# Designing a nanobody against elongation factor 1-beta

Our target is elongation factor 1-beta from Thermoprotei: MARVAVLIRVLPEDAELKPEELKNRIAEKLPQKYQIAQYQAEPIAFGLEALRMVIFMPEETEGGTEELETIIQSVPGVSQLDVLNVTRLQE

Our starting nanobody, numbered sequentially rather than by an antibody scheme, is: QWQLVESGGGLVQAGGSLRLSCTASGFTVSSNIVGWYRQTAGNEREWVAFITRLGRTHYADSVKGRFTISRDNAKNTVYLQMNSLKPEDTAVYYCAALDLRTVELSWGQGTPVTVSS

Computed backbone of the complex, before any changes:
């Protein structure tokens, strides 16, 4: 099954919302075809951290990353989402 | 273009108070994270206080209980009320705003604060 890796940066709405909790909220809403392969904190300013994720998804997904972006944006505590890169995985 | 203009710095005796102001243009303070850094000679800038979009306030341990950050959305202005000032609070104070879209900081020109013993 052909897959792509999507690199996403998510900014929290609230400075007290840490990347791990934000990741857990996102994971609860993601359909199984979207798999969080890696995540890490990215320091930005004022001691705040953004959430960076690598998400695997099927290459043939209708609409590309649109559904993934819509789901993540709907998660409580998400302020801003940016798709930084999309890379085809070898199979 | 994002601009930040600080005012209210000066010379004050230990135990005294000052109120710093930061007026923004080119963006809305209530739509971003805005706060204060300070810098002493020979050191990197350190964050002091900030206020989030939702109005939650955060303080460095060194200023908790003495400094209060606040926001006046009608004036597009953020304030830092500094009470019980100590000589170690002597620094150049910078207003900073985090653009949540680009993850970049914008800085004011800085306002010097000197606390004499």

All structures and binding outcomes here are computed predictions, not measurements.

## Mutant 1

We begin with two binder mutations, R to S at position 53 and L to F at position 54. R53 makes a salt bridge with target E13 and a hydrogen bond to target S79, while L54 rests against that same glutamate.

We model the pair, and it appears to impair binding. No reliable bound structure emerges, but losing the charge pairing is a plausible cost. The starting design remains our parent sequence, the one we build on.

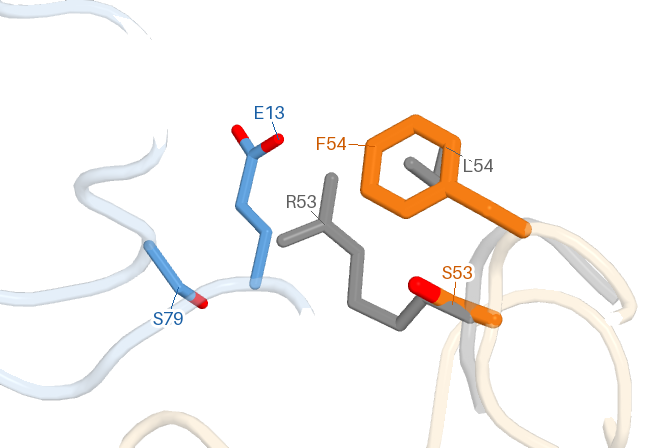
R to S at position 53 and L to F at position 54, with old side chains gray, new ones orange, and target E13 and S79 blue. Here and below, any dashes link polar atoms that lie close in one sampled model; the text follows the consensus of the predictions, so the two can differ.

## Mutant 2

Next come G to I at position 35, F to E at position 50 and L to Y at position 100. G35 grazes target F46, F50 lies against target A15, F46 and L48, and L100 meets target L11.

The prediction is a large regression from the parent sequence. The binder's placement is uncertain, so we can only suspect crowding at position 35, or a carboxylate poorly suited to nonpolar neighbors.

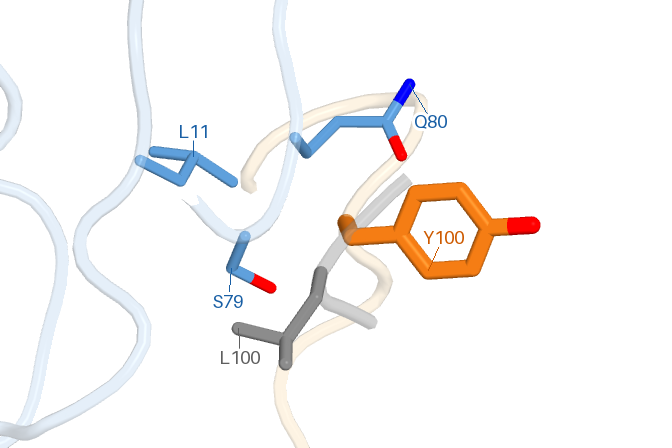
L to Y at position 100, overlaid on the parent's pose, with target L11, S79 and Q80.

## Mutant 3

Now take V to T at position 34, H to Y at position 58 and T to N at position 102. V34 brushes target F46, H58 leans on target A15 and E16, and T102 has no lasting contact.

With these in place, the binder is predicted to roughly match the parent sequence, which we keep. Y58 adds hydrogen bonds to target D14 and the A15 backbone, and the binder's L54 backbone bonds to target E13. Such bonds may merely replace ones made with water.

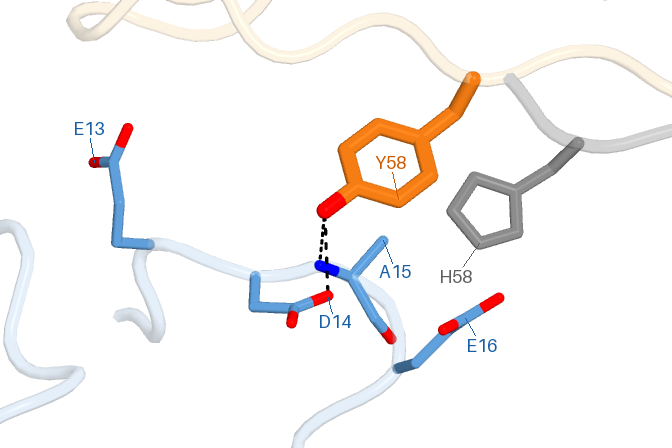
H to Y at position 58, with target E13 through E16.

## Mutant 4

Here H to Y at position 58 joins T to I at position 57 and L to Q at position 105. H58 touches target A15 and E16, T57 has no regular partner, and L105 covers target A45 and F46.

Predicted affinity turns out lower. We have no dependable structure to read, though polar glutamine may be a poor substitute for leucine on that hydrophobic patch.

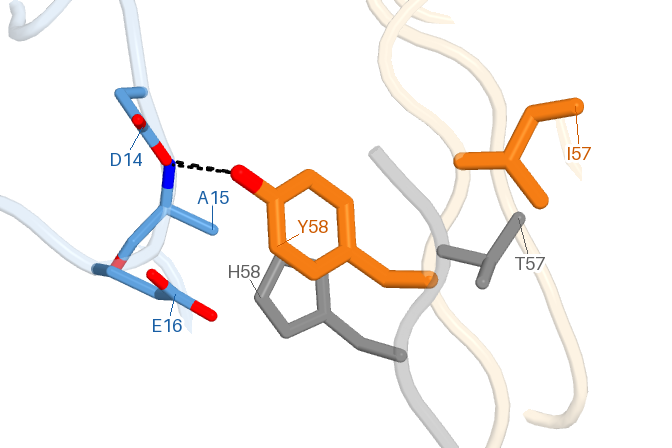
H to Y at position 58 and T to I at position 57, with target D14, A15 and E16.

## Mutant 5

What about L to M at position 105 alone, replacing that leucine against target A45 and F46?

In the model, this appears to leave binding essentially unaffected, and leucine stays. Methionine touches the same two residues, suggesting that either nonpolar side chain can do the job.

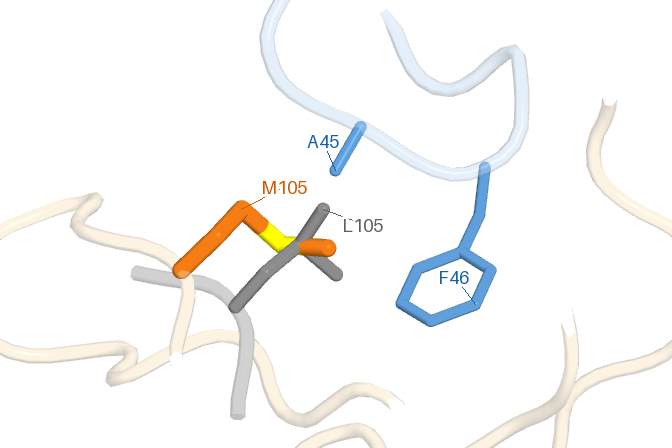
L to M at position 105, with target A45 and F46.

## Mutant 6

We pair N to Y at position 32 with H to Y at position 58. N32 makes no persistent contact, while H58 sits against target A15 and E16.

The computed result is no real change from the parent sequence, so neither is kept. Y58 hydrogen-bonds to target D14, binder L98 reaches target F46, and Y32 finds no partner. Notice that extra contacts need not bring a gain.

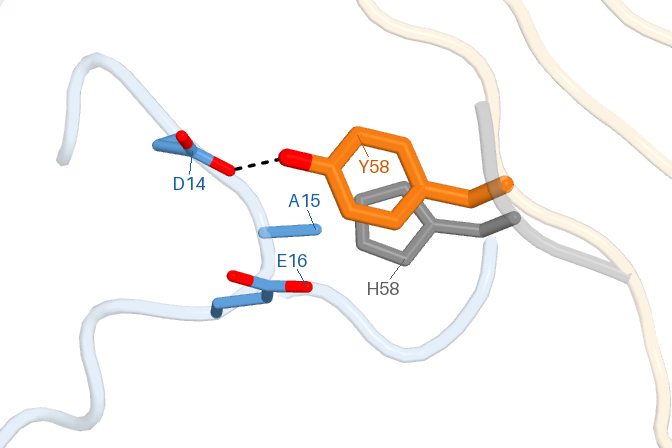
H to Y at position 58, with target D14, A15 and E16.

## Mutant 7

Consider G to H at position 35, T to Y at position 52 and R to H at position 101. The old contacts are all faint: G35 with target F46, T52 with target A15, and R101 with target Q80 and D82.

With these mutations, the binder is predicted to underperform the parent sequence badly, and it cannot be placed with confidence. Perhaps positions 35 and 52 lack room for rings, however light their contacts look.

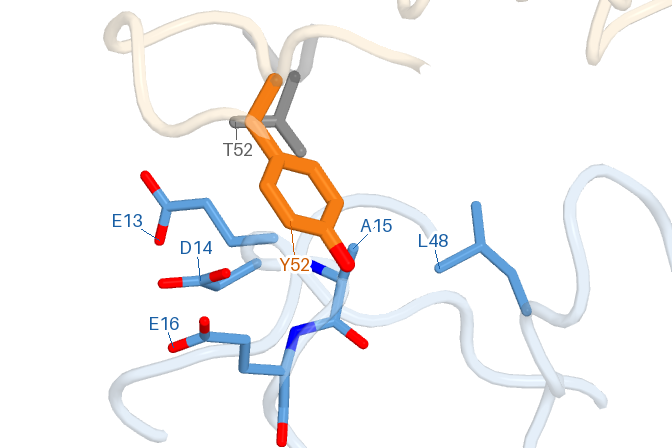
T to Y at position 52, overlaid on the parent's pose, with target E13 through E16 and L48.

## Mutant 8

This mutant carries I to W at position 33, G to M at position 35 and R to D at position 56. I33 presses on target F46 and L48, G35 skims target F46, and R56 forms salt bridges with target D14 and E16.

Computed affinity turns out far lower, with no trustworthy complex. Added bulk near target F46 could be responsible, as could an aspartate facing two acidic residues.

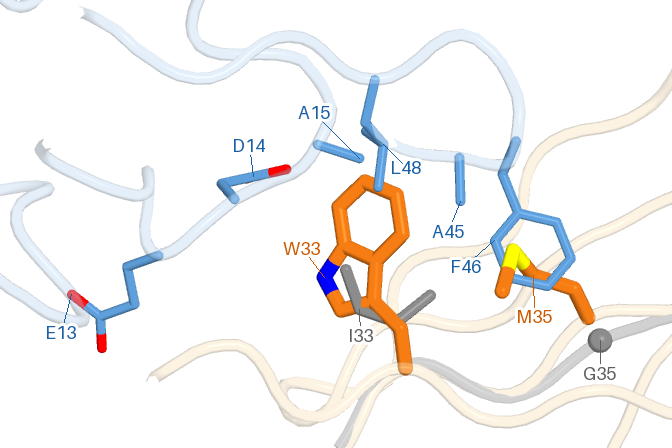
I to W at position 33 and G to M at position 35, overlaid on the parent's pose, with target residues including A45, F46 and L48.

## Mutant 9

Now we have F to Y at position 50, H to R at position 58 and L to Q at position 100. F50 contacts target A15, F46 and L48, H58 target A15 and E16, and L100 target L11.

Modeled together, they appear to leave binding about the same, and the parent sequence stands. Y50 retains target F46 and L48, and R58 forms salt bridges with target D14 and E16. Q100 keeps target L11 while hydrogen-bonding to target S79 and, through its backbone, Q80. The cost of stripping water from these polar groups may offset their new bonds.

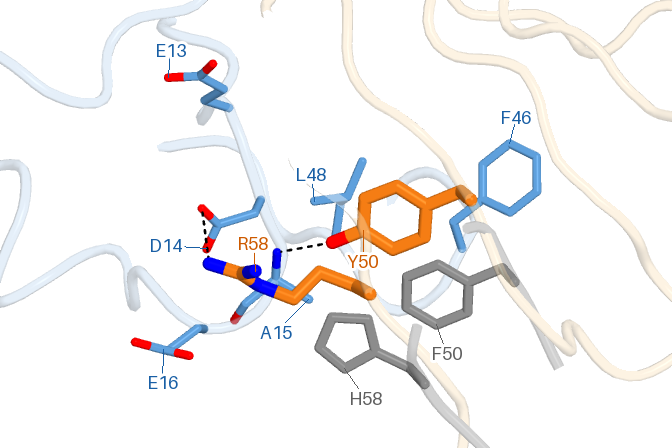
F to Y at position 50 and H to R at position 58, with target E13 through E16, F46 and L48.

## Mutant 10

Take L to R at position 54 with H to Y at position 58. L54 lies against target E13, and H58 against target A15 and E16.

The prediction is an improvement, and this becomes the parent sequence. R54 keeps the packing and adds a salt bridge to target E13, while Y58 hydrogen-bonds to target E16 and the A15 backbone. Since Y58 brings no gain in earlier combinations, charge pairing is the likelier explanation, but neither mutation is tested alone.

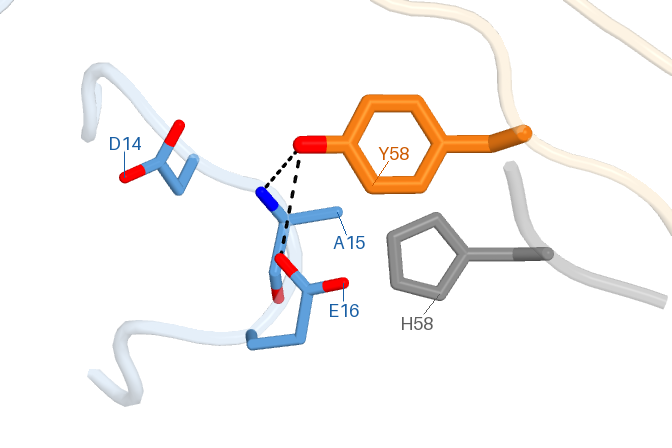
H to Y at position 58, with target D14, A15 and E16.

## Mutant 11

Next are G to D at position 35 and L to D at position 98. The glycine lightly touches target F46, and the leucine rests on target A45.

With both in place, the binder is predicted to fall far below the parent sequence. No convincing bound arrangement appears. Burying two negative charges against a nonpolar surface is probably expensive.

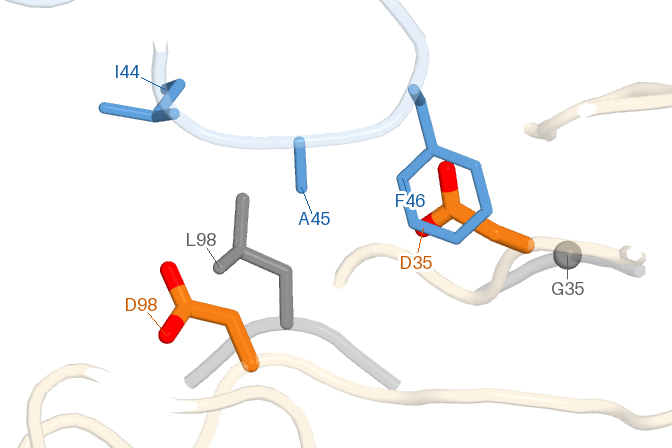
L to D at position 98 and G to D at position 35, overlaid on the parent's pose, with target I44, A45 and F46.

## Mutant 12

Here is a single mutation, F to R at position 50, where the ring currently touches target F46 and L48.

Predicted affinity turns out lower. R50 contacts target A15 and F46, bonding to the latter's backbone, but leaves target L48. Binder Y58 loses both hydrogen bonds, and binder L98 loses target A45. In these surroundings, arginine seems to disrupt more than it adds.

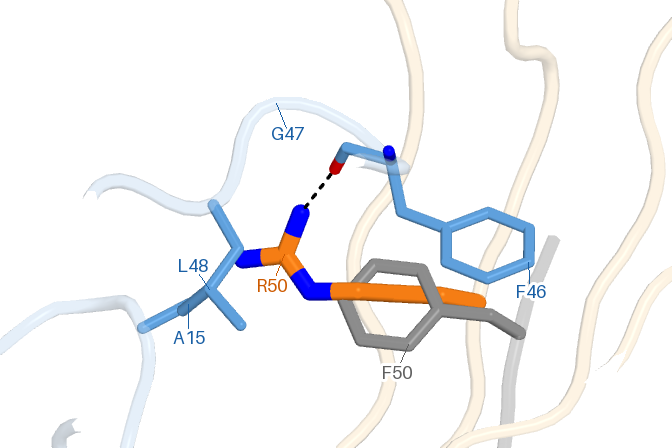
F to R at position 50, with target A15, F46, G47 and L48.

## Mutant 13

We turn to N to H at position 32, a residue in the binder's first binding loop, CDR1, with no stable target contact.

We model it, and it appears to enhance binding, so H32 joins the parent sequence. Histidine makes no stable contact either, so the contacts do not explain the gain.

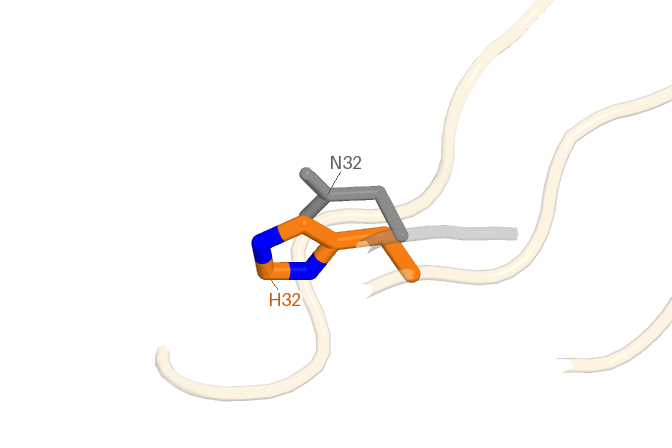
N to H at position 32, with no target residue near enough to draw.

## Mutant 14

Now try V to A at position 103, where the binder's CDR3 loop meets target R9 and I44.

The computed outcome is a regression from the parent sequence. Alanine only just reaches those residues, so lost packing is a likely cause. Farther away, binder R53 loses its bond to the target's S79 backbone, and binder R56 its salt bridge with target D14.

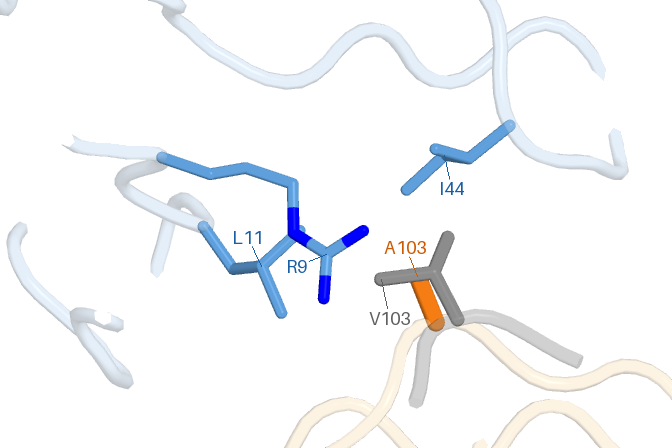
V to A at position 103, with target R9, L11 and I44.

## Mutant 15

We combine F to R at position 50 with R to L at position 54. F50 touches target A15, F46 and L48, and R54 pairs with target E13.

With this pair, the binder is expected to underperform the parent sequence by a wide margin. R50 again bonds to the target's F46 backbone, Y58 again loses its hydrogen bonds, and L54 has no steady partner. The drop exceeds that of mutant 12, suggesting that the R54 salt bridge matters, although the parents differ at position 32.

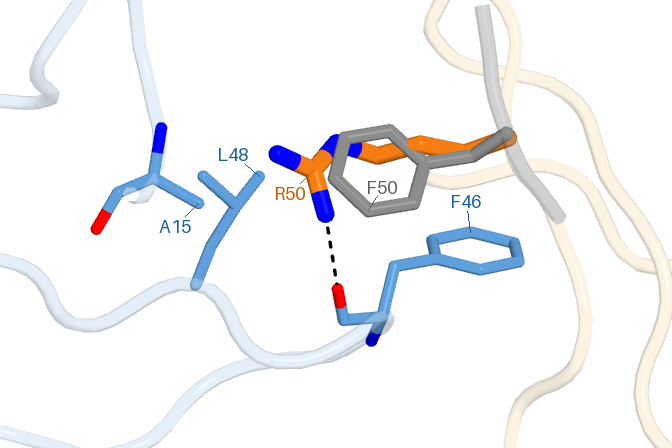
F to R at position 50, with target A15, F46 and L48.

## Mutant 16

This time we have I to K at position 33, F to V at position 50 and Y to W at position 58. I33 touches target F46, F50 spans target A15, F46 and L48, and Y58 hydrogen-bonds to target E16 and the A15 backbone.

Modeled affinity turns out much lower. K33 meets target L48 instead, V50 keeps only target F46, and W58 lies on target D14 and A15 without those bonds. Binder R54 also loses target E13. Thinner packing and lost polar contacts may both contribute.

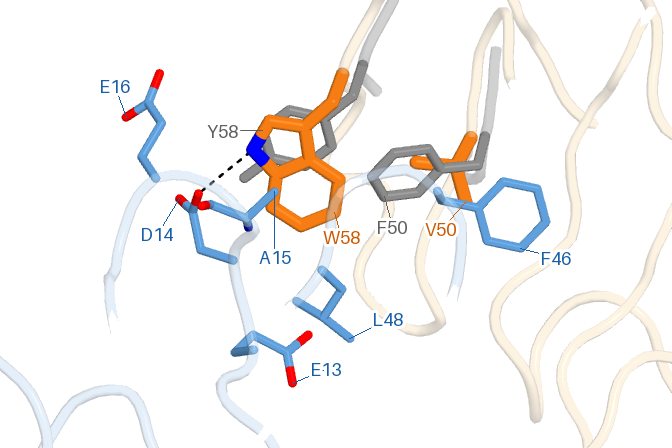
Y to W at position 58 and F to V at position 50, with target E13 through E16, F46 and L48.

## Mutant 17

Now put together I to T at position 33, F to R at position 50 and V to A at position 103. I33 rests on target F46, F50 on target A15, F46 and L48, and V103 on target R9 and I44.

The prediction is an improvement on the parent sequence, and we carry all three forward. T33 and A103 preserve their predecessors' contacts. R50 now lies along target F46 and L48 and bonds to the target's E13 backbone. Binder T52 gains a hydrogen bond to target E13, and binder R54 one to the target's V78 backbone, though some polar contacts elsewhere disappear.

Remember that two of these mutations are unfavorable alone. Perhaps the smaller threonine lets arginine settle differently, but no mutant isolates that effect.

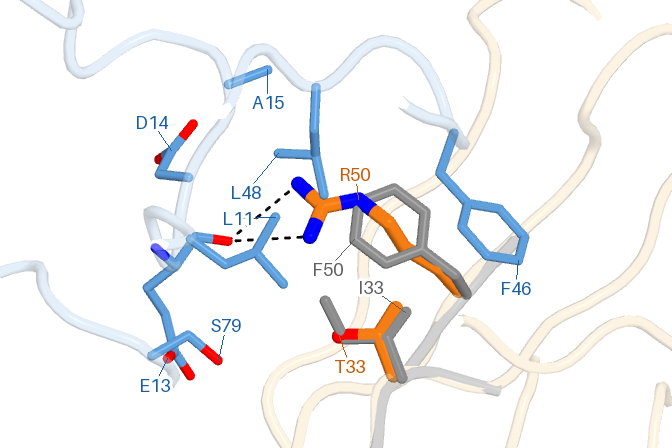
F to R at position 50 and I to T at position 33, the old binder overlaid on the new pose, with target residues including E13, F46 and L48.

## Mutant 18

Consider R to M at position 50 and R to H at position 54. R50 touches target F46 and L48 and bonds to the target's E13 backbone. R54 pairs with target E13 and bonds to the target's V78 backbone.

Modeled together, these appear to impair binding severely, and we keep the parent sequence. M50 preserves the packing without the hydrogen bond, H54 scarcely reaches target E13, and binder T52 lets go of it. Contacts regained by binder R53 and R56 apparently cannot replace the network around that glutamate.

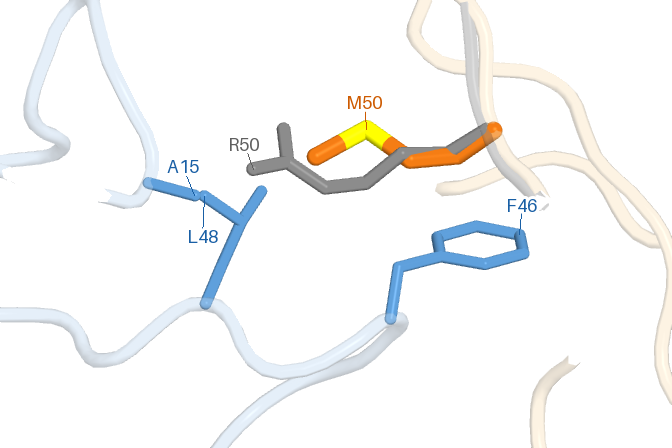
R to M at position 50, the old binder overlaid on the new pose, with target A15, F46 and L48.

## What this target wants

The best design overall is mutant 17: QWQLVESGGGLVQAGGSLRLSCTASGFTVSSHTVGWYRQTAGNEREWVARITRRGRTYYADSVKGRFTISRDNAKNTVYLQMNSLKPEDTAVYYCAALDLRTAELSWGQGTPVTVSS

It carries H32, T33, R50, R54, Y58 and A103, and is predicted to bind far better than the start, with a confidently modeled interface.

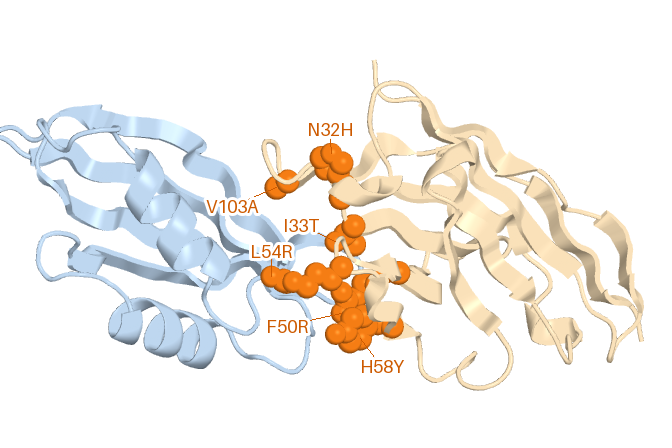
The whole final complex, target pale blue and binder pale orange, with side chains that differ from the start as orange spheres.

So what do the predictions favor? First, close packing around target F46, supplied by binder T33, Y37, W47, R50 and L105, with Y37 also bonding to its backbone. Position 105 accepts leucine or methionine. Binder L98, L100 and A103 extend the nonpolar cover over target L11 and I44.

Second, they favor positive charge and hydrogen-bond donors around target E13, here binder R50, T52 and R54. Binder R56 and Y58 pack alongside, and binder R53 holds the target's S79 backbone. Histidine at position 32 is favored for reasons we cannot see.

They also argue for keeping glycine at position 35: every mutant replacing it fares far worse, though always with other mutations present. Avoid added bulk there, and acidic side chains facing either the hydrophobic patch or the target's acidic loop. And judge side chains in context, because the predictions favor R50 and A103 only when they arrive together with T33.